# Mutating a minibinder against a Mor transcription activator domain

The binder covered a mostly helical surface of a Mor transcription activator domain-containing protein, where aliphatic and aromatic side chains lay among glutamates, arginines and other polar residues.

Target sequence: MKEIRSQQIRRRNNMLSELAELIVEAFVRNGIPREKAVPESEEVAFQLHRRWAGLTFVFPVKDDLARKRLELHILQRYDGSNADKLVQEFGISEGLIYEIVRKHRRQRKDQMTLFDPAA

Starting minibinder, 82 residues: SPPLPLDFNKEYTVGEYFEIVDKLVFAYNNETDPERKEILKDLIGVTAQVAHMARKKGIPDDTPLKFKSVDDMFAYLNKLRQ

Co-folded model of the target and the binder:
């Protein structure tokens, strides 16, 4: 089982190796030791391919807590007309901003239904 | 917070996207906010892949490209994959 996963990782790394090497060089140029840069660059490349294949959460979430903090930050800042500024500041799509806002409206509506005393 | 090295309202050449990768890595290494650090990590990945795949497909380094969003970059990558 570990051996099979290692073979899958090696095949995936062959597909990713050119990208990961590019990123390693960028980290090293910025003063990061190679032994630290290599695993970081492999994670960047792996994360990209998962997102590109549509297998991961919507950018930029690595875990639920970080995603919720980003969503809260967007919701606090969004005023209905500043999506383009938020795109520039956070490097996310306008579509993602509107999805976050839509999700919040649905979640708030669902929570109010749960706490309705008439129900 | 400092502005990101990538401006989605601006046109860049393929060669300039390689330079933006270096600026993104610099920003990433100096970023202390974990949410912004994750955003920068994802931008490094997609920007590097756009520049790399464009060059691999023989698109000249002086070719202008403009992307409105990260999703737009992924759409371009899907076009290049064919």
């Amino acid at each position: 089982m570990k051996e099979i996963r290692s073979q899958q990782i090696r095949r995936r790394n062959n597909m990713l190796s050119e990208l990961a090497e590019l990123i390693v060089e960028a980290f090293v140029r910025n003063g990061i030791p190679r032994e630290k840069a290599v695993p970081e660059s492999e994670e960047v490349a792996f994360q990209l391919h998962r997102r590109w294949a549509g297998l991961t959460f919507v950018f930029p979430v690595k875990d639920d807590l970080a995603r919720k903090r980003l969503e809260l930050h967007i919701l606090q800042r969004y005023d209905g007309s500043n999506a383009d500024k938020l795109v520039q500041e956070f490097g996310i799509s306008e579509g993602l901003i509107y999805e976050i806002v839509r999700k919040h409206r649905r979640q708030r509506k669902d929570q109010m239904t749960l706490f309705d005393p008439a129900a | 917070s400092p502005p990101l090295p990538l401006d989605f309202n601006k046109e860049y050449t393929v060669g300039e996207y390689f330079e933006i990768v270096d600026k993104l890595v610099f920003a990433y290494n100096n970023e202390t906010d974990p949410e912004r650090k994750e955003i920068l990590k994802d931008l490094i990945g997609v920007t590097a892949q756009v520049a790399h795949m464009a060059r691999k497909k023989g698109i000249p380094d002086d070719t202008p490209l403009k992307f409105k969003s990260v999703d737009d970059m992924f759409a371009y990558l899907n076009k290049l994959r064919q």

None of these binders was made or assayed, so every structure and binding effect described here is a prediction. At each step, a script introduced mutations into the best design so far, called the template. Residues belong to the binder unless identified as the target's.

## Step 1: asparagine 9 to aspartate, lysine 41 to asparagine

Loop residue Asn9 grazed target Gln88, while Lys41 in helix 2 lay against target Val44 and Gln47. Replacing them brought a large predicted loss. The variant could not be placed reliably, but asparagine may have been too short to reproduce lysine's packing.

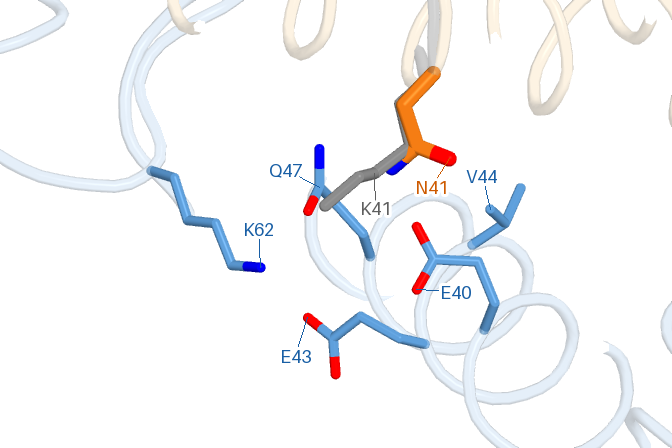
Lysine 41 to asparagine, overlaid on the template's pose, with the old side chain gray, the new one orange and target residues, including Val44 and Gln47, blue. Here and below, any dashes link polar atoms that lie close in one sampled model; the text counts only contacts that most of the models share.

## Step 2: isoleucine 39 to glutamine, aspartate 42 to glutamate

In helix 2, Ile39 touched target Phe59 and Pro60, and Asp42 formed a hydrogen bond to target Gln47 and a salt bridge to target Arg51. The variant came out behind in the prediction. Its position was uncertain; lost hydrophobic contact or an overextended carboxylate could have been responsible.

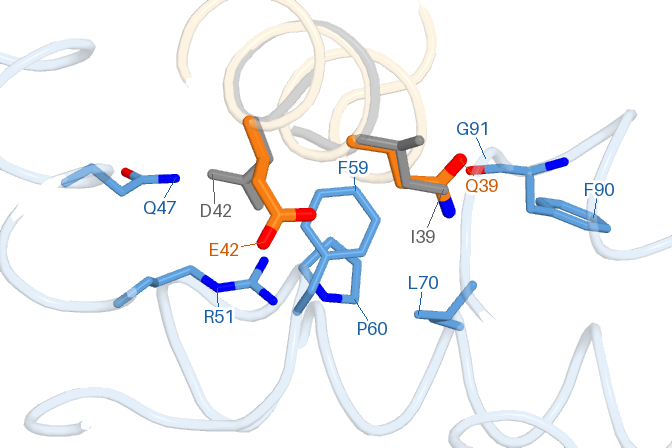
Isoleucine 39 to glutamine and aspartate 42 to glutamate, overlaid near target Gln47, Arg51, Phe59 and Pro60.

## Step 3: aspartate 42 to glutamate, phenylalanine 74 to tyrosine

The same Asp42 mutation was paired with one in helix 3, where Phe74 rested on target Leu48, Arg51 and Trp52. Together they were predicted to diminish binding sharply. No dependable arrangement emerged, though burying tyrosine's hydroxyl may have added a cost.

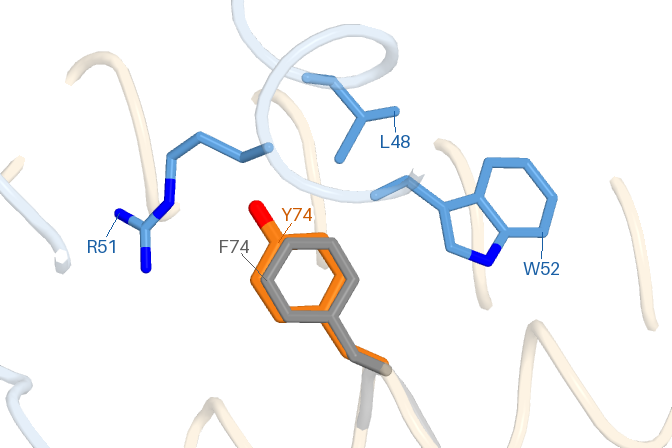
Phenylalanine 74 to tyrosine, superimposed beside target Leu48, Arg51 and Trp52.

## Step 4: valine 25 to tyrosine, valine 46 to phenylalanine

Val25 in helix 1 sat against target Ala26, Phe27 and Asn30, and Val46 in helix 2 met target Leu48. This pair fell far behind in the prediction and had no trustworthy placement. Either ring may have crowded a space suited to valine.

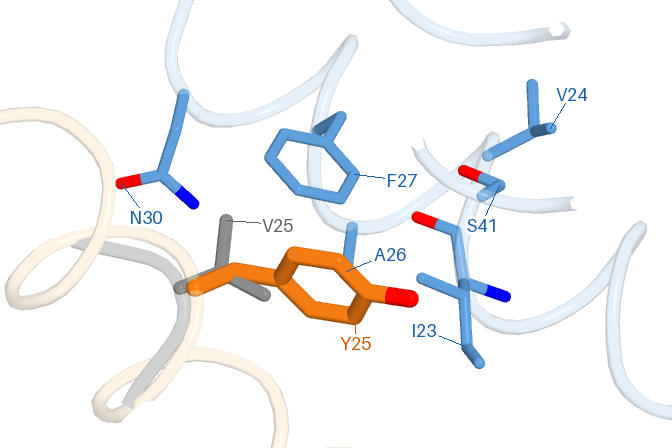
Valine 25 to tyrosine, overlaid near target Ala26, Phe27 and Asn30.

## Step 5: asparagine 29 to phenylalanine, lysine 41 to leucine

Asn29 in helix 1 contacted target Phe27 and Ile32, while Lys41 lay along target Val44 and Gln47. The result was a predicted loss. With the new contacts unresolved, an oversized ring at 29 and a branched, uncharged chain at 41 both remained possible causes.

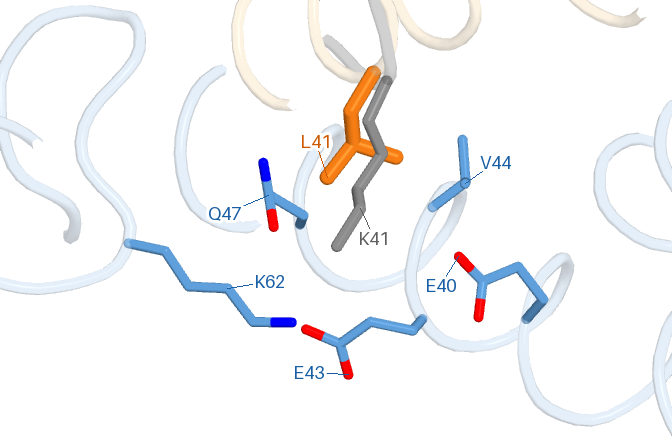
Lysine 41 to leucine, superimposed near target Glu40, Val44 and Gln47.

## Step 6: aspartate 7 to threonine, aspartate 42 to lysine

Loop residue Asp7 had no consistent partner, whereas Asp42 engaged target Gln47 and Arg51. The prediction put this variant behind the template, without a reliable complex. Reversing the charge at 42 plausibly turned attraction to the arginine into repulsion.

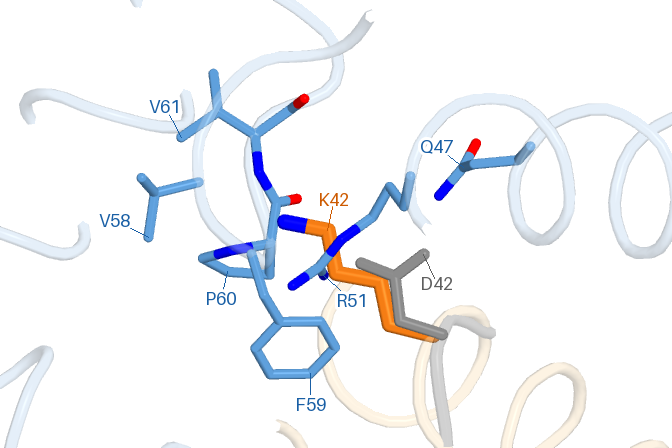
Aspartate 42 to lysine, overlaid beside target Gln47 and Arg51.

## Step 7: phenylalanine 8 to leucine, glutamine 49 to asparagine

Phe8, in a loop, touched target Gly91, and Gln49 in helix 2 reached target Leu19, Leu48 and Trp52. A large predicted loss followed. The binding geometry was unclear, but a shorter, still polar side chain at 49 would probably have filled that hydrophobic patch poorly.

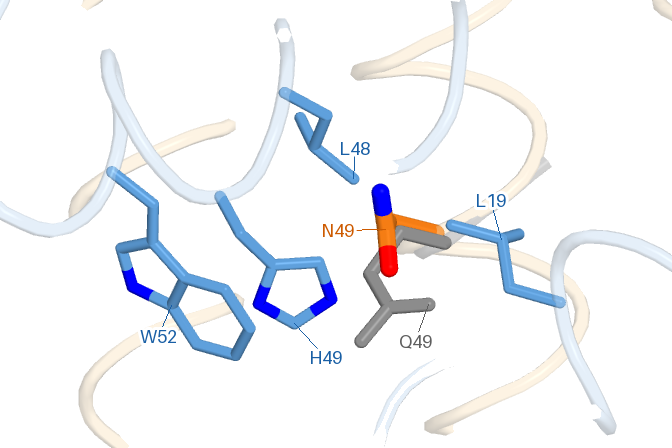
Glutamine 49 to asparagine, superimposed near target Leu19, Leu48 and Trp52.

## Step 8: asparagine 29 to leucine, arginine 81 to lysine

Asn29 faced target Phe27 and Ile32, and Arg81 in helix 3 leaned on target Trp52. The variant came out far ahead in the prediction and became the template.

Both new residues kept those partners, while the binder shifted and Asp22 gained a backbone hydrogen bond with target Asn30. Leucine, similar in size to asparagine but nonpolar, probably suited its greasy neighbours better, although Lys81 may have shared the credit.

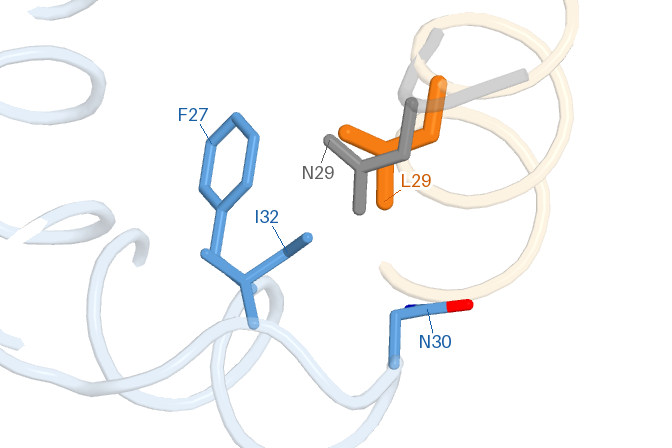
Asparagine 29 to leucine, with target Phe27, Asn30 and Ile32.

## Step 9: phenylalanine 26 to serine, glutamine 49 to methionine

Phe26 in helix 1 only brushed target Asn30, while Gln49 lay among target Leu19, Leu48 and Trp52. These mutations were predicted to boost binding, and both were carried forward.

The binder shifted again. Ser26 stayed marginal, but Met49 kept glutamine's contacts and also reached target Met15. Its flexible, nonpolar chain was the likelier contributor, though it was never tried alone.

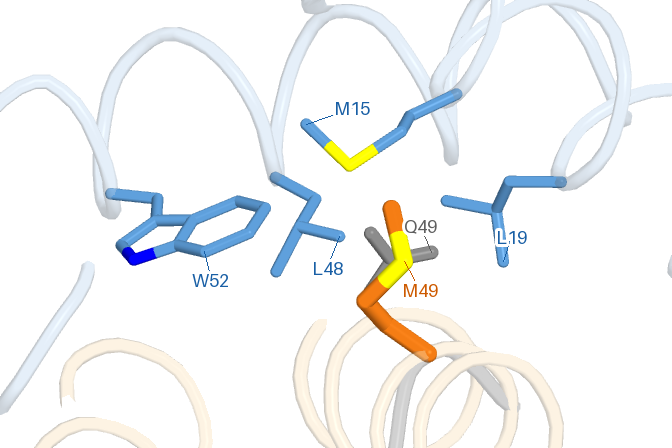
Glutamine 49 to methionine, with the old binder laid onto the new pose beside target Met15, Leu19, Leu48 and Trp52.

## Step 10: methionine 49 to leucine, asparagine 78 to aspartate

Met49 contacted target Met15, Leu19, Leu48 and Trp52, and Asn78 in helix 3 hydrogen-bonded to that tryptophan. Changing both gave a predicted loss. The replacements retained these interactions, although Phe74 lost contact with target Arg51. The contacts did not clearly explain the result.

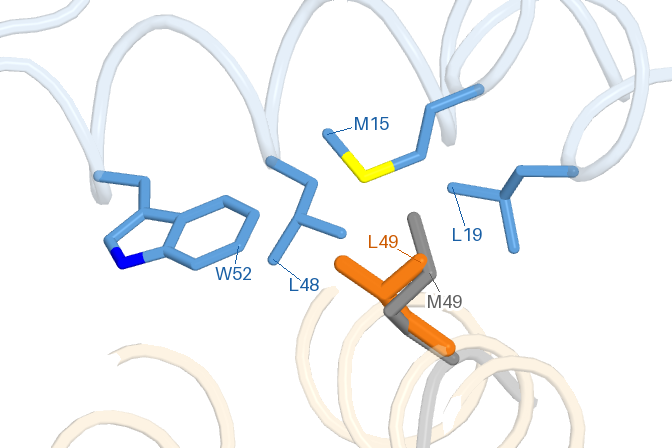
Methionine 49 to leucine, among target Met15, Leu19, Leu48 and Trp52.

## Step 11: lysine 41 to phenylalanine, phenylalanine 74 to glutamate

Lys41 adjoined target Val44 and Gln47, and Phe74 covered target Leu48, Arg51 and Trp52. In the prediction, the variant finished behind.

Phe41 added contact with target Glu43, but Glu74 held only target Trp52, through packing and a hydrogen bond. Glu38 and Asp42 lost their hydrogen bonds to target Gln47, and His52 stopped packing against target Glu18. These losses may have outweighed the additions.

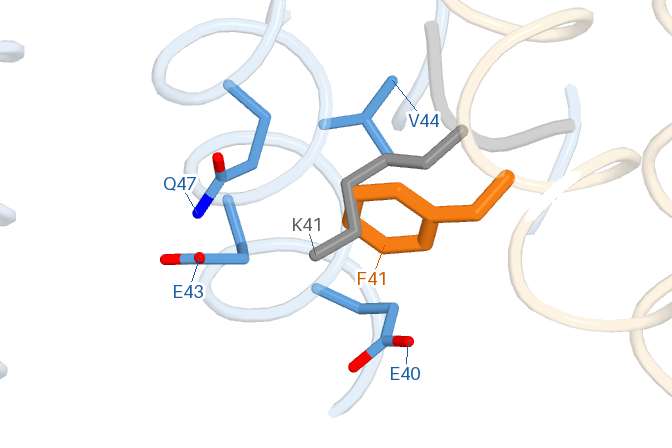
Lysine 41 to phenylalanine, with target Glu43, Val44 and Gln47.

## Step 12: phenylalanine 8 to tryptophan, tyrosine 28 to phenylalanine

Phe8 by now lacked a stable contact, while Tyr28 in helix 1 touched target Phe27 and Glu40, hydrogen-bonding to the latter. Predicted binding was essentially unchanged, and the template stayed. Trp8 found no partner and Phe28 kept only target Phe27, suggesting that the hydroxyl contributed little.

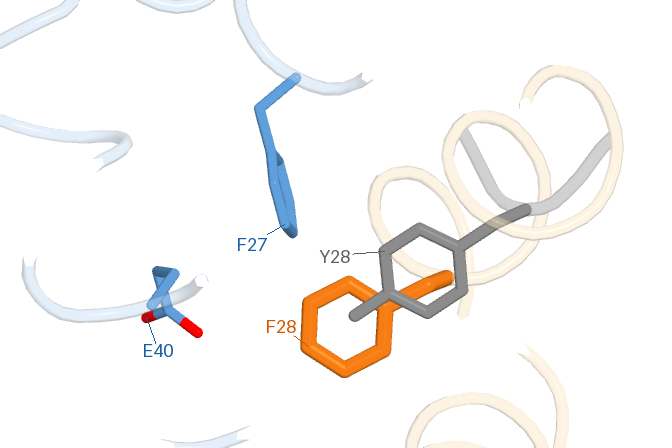
Tyrosine 28 to phenylalanine, beside target Phe27 and Glu40.

## Step 13: aspartate 22 to serine, methionine 49 to serine

Asp22 in helix 1 had a salt bridge to target Arg29 and a backbone hydrogen bond with target Asn30; Met49 occupied the patch around target Leu19 and Leu48. The predicted loss was large.

Ser22 kept the backbone bond and added another hydrogen bond to target Asn30, but the salt bridge disappeared. Ser49 scarcely reached the leucines. Lost charge pairing and lost hydrophobic packing probably both mattered.

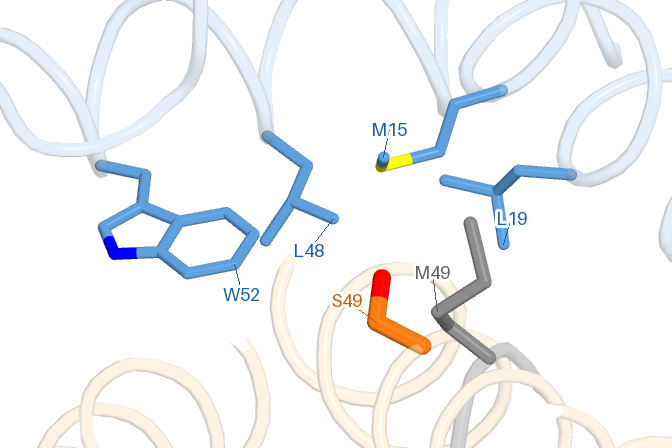
Methionine 49 to serine, with target Met15, Leu19, Leu48 and Trp52.

## Step 14: valine 25 to isoleucine, glycine 45 to lysine

Val25 nestled against target Ala26, Phe27 and Asn30, while Gly45 in helix 2 skimmed target Leu19, Val44 and Leu48. This variant landed far behind in the prediction, with no credible placement. Glycine may have allowed a close approach that lysine blocked, though isoleucine could also have caused crowding.

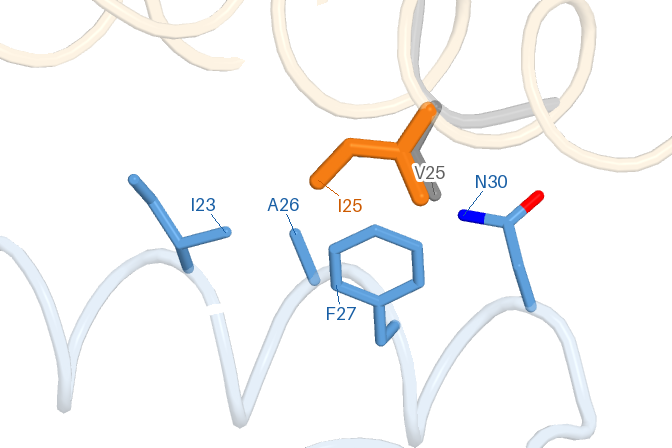
Valine 25 to isoleucine, overlaid near target Ala26, Phe27 and Asn30.

## Step 15: threonine 32 to aspartate, proline 34 to leucine

Neither Thr32, in a loop, nor Pro34, in helix 2, consistently touched the target. The prediction came out about level, so the template was retained. The replacements also lacked lasting contacts, presumably explaining their small influence.

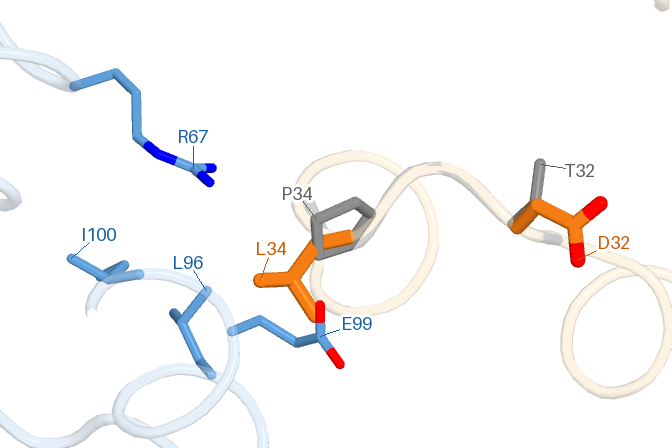
Threonine 32 to aspartate and proline 34 to leucine, with the old binder laid onto the new pose and target Arg67, Leu96, Glu99 and Ile100 drawn.

## Step 16: serine 26 to valine, isoleucine 44 to phenylalanine

Ser26 lightly touched target Asn30, and Ile44 in helix 2 fitted against target Ile23 and Val44. The mutations were predicted to diminish binding greatly.

Val26 remained peripheral, Phe44 added target Phe27, and Asp71 gained a salt bridge to target Arg51. However, Phe18 no longer packed against target Leu22, nor Asp42 against target Arg51, and Asp22 lost its backbone bond with target Asn30. The larger ring may have pried the surrounding interface apart.

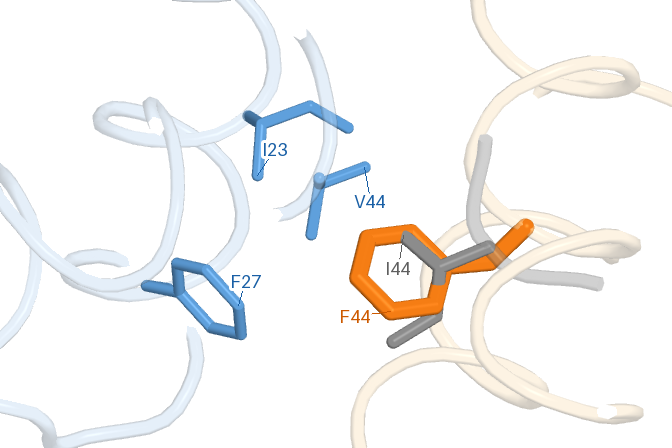
Isoleucine 44 to phenylalanine, among target Ile23, Phe27 and Val44.

## Step 17: glycine 45 to tyrosine, phenylalanine 74 to isoleucine

Gly45 lay just within reach of target Leu19, Val44 and Leu48, and Phe74 spanned target Leu48, Arg51 and Trp52. The outcome was a steep predicted loss, with no well-defined complex. As with lysine, bulk at 45 may have obstructed the helices, and removing the ring at 74 could have compounded this.

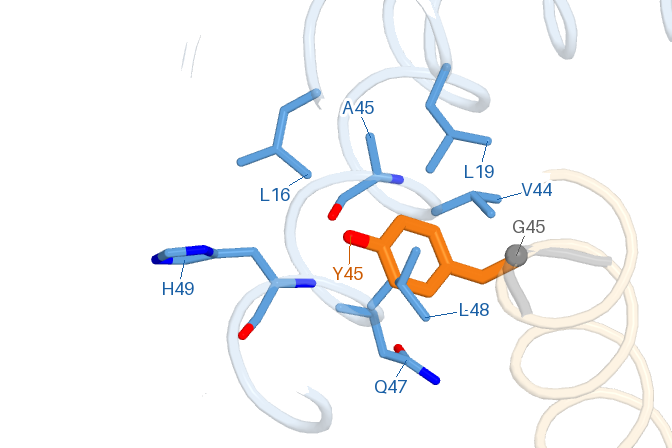
Glycine 45 to tyrosine, superimposed near target Leu19, Val44 and Leu48.

## The final design and what this target wants

The best design came from step 9 and finished far ahead of the start in the prediction, with a confidently modelled interface. It carried phenylalanine 26 to serine, asparagine 29 to leucine, glutamine 49 to methionine and arginine 81 to lysine.

Final sequence: SPPLPLDFNKEYTVGEYFEIVDKLVSAYLNETDPERKEILKDLIGVTAMVAHMARKKGIPDDTPLKFKSVDDMFAYLNKLKQ

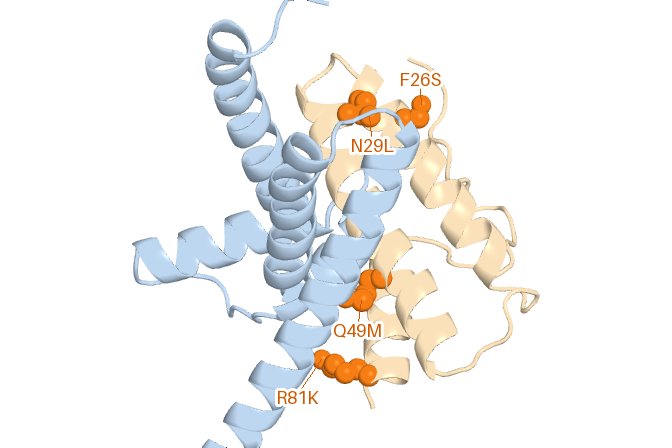
The final complex, with the target pale blue, the binder pale orange and side chains differing from the start as orange spheres.

Because mutations came in pairs, individual preferences remained inferences. The predictions favored nonpolar side chains of fitting size: leucine at 29 against target Phe27 and Ile32, and methionine at 49 against target Met15, Leu19, Leu48 and Trp52. Phe18, Val25, Ile44, Phe74 and an aromatic ring at 28 supplied further packing. Around them, the predictions favored keeping Asp22 and Asp42 opposite target Arg29 and Arg51, and Lys41 along target Val44 and Gln47.

They argued against enlarging positions 25, 44 or 45, placing a short polar residue at 49, and lengthening the acid or reversing its charge at 42.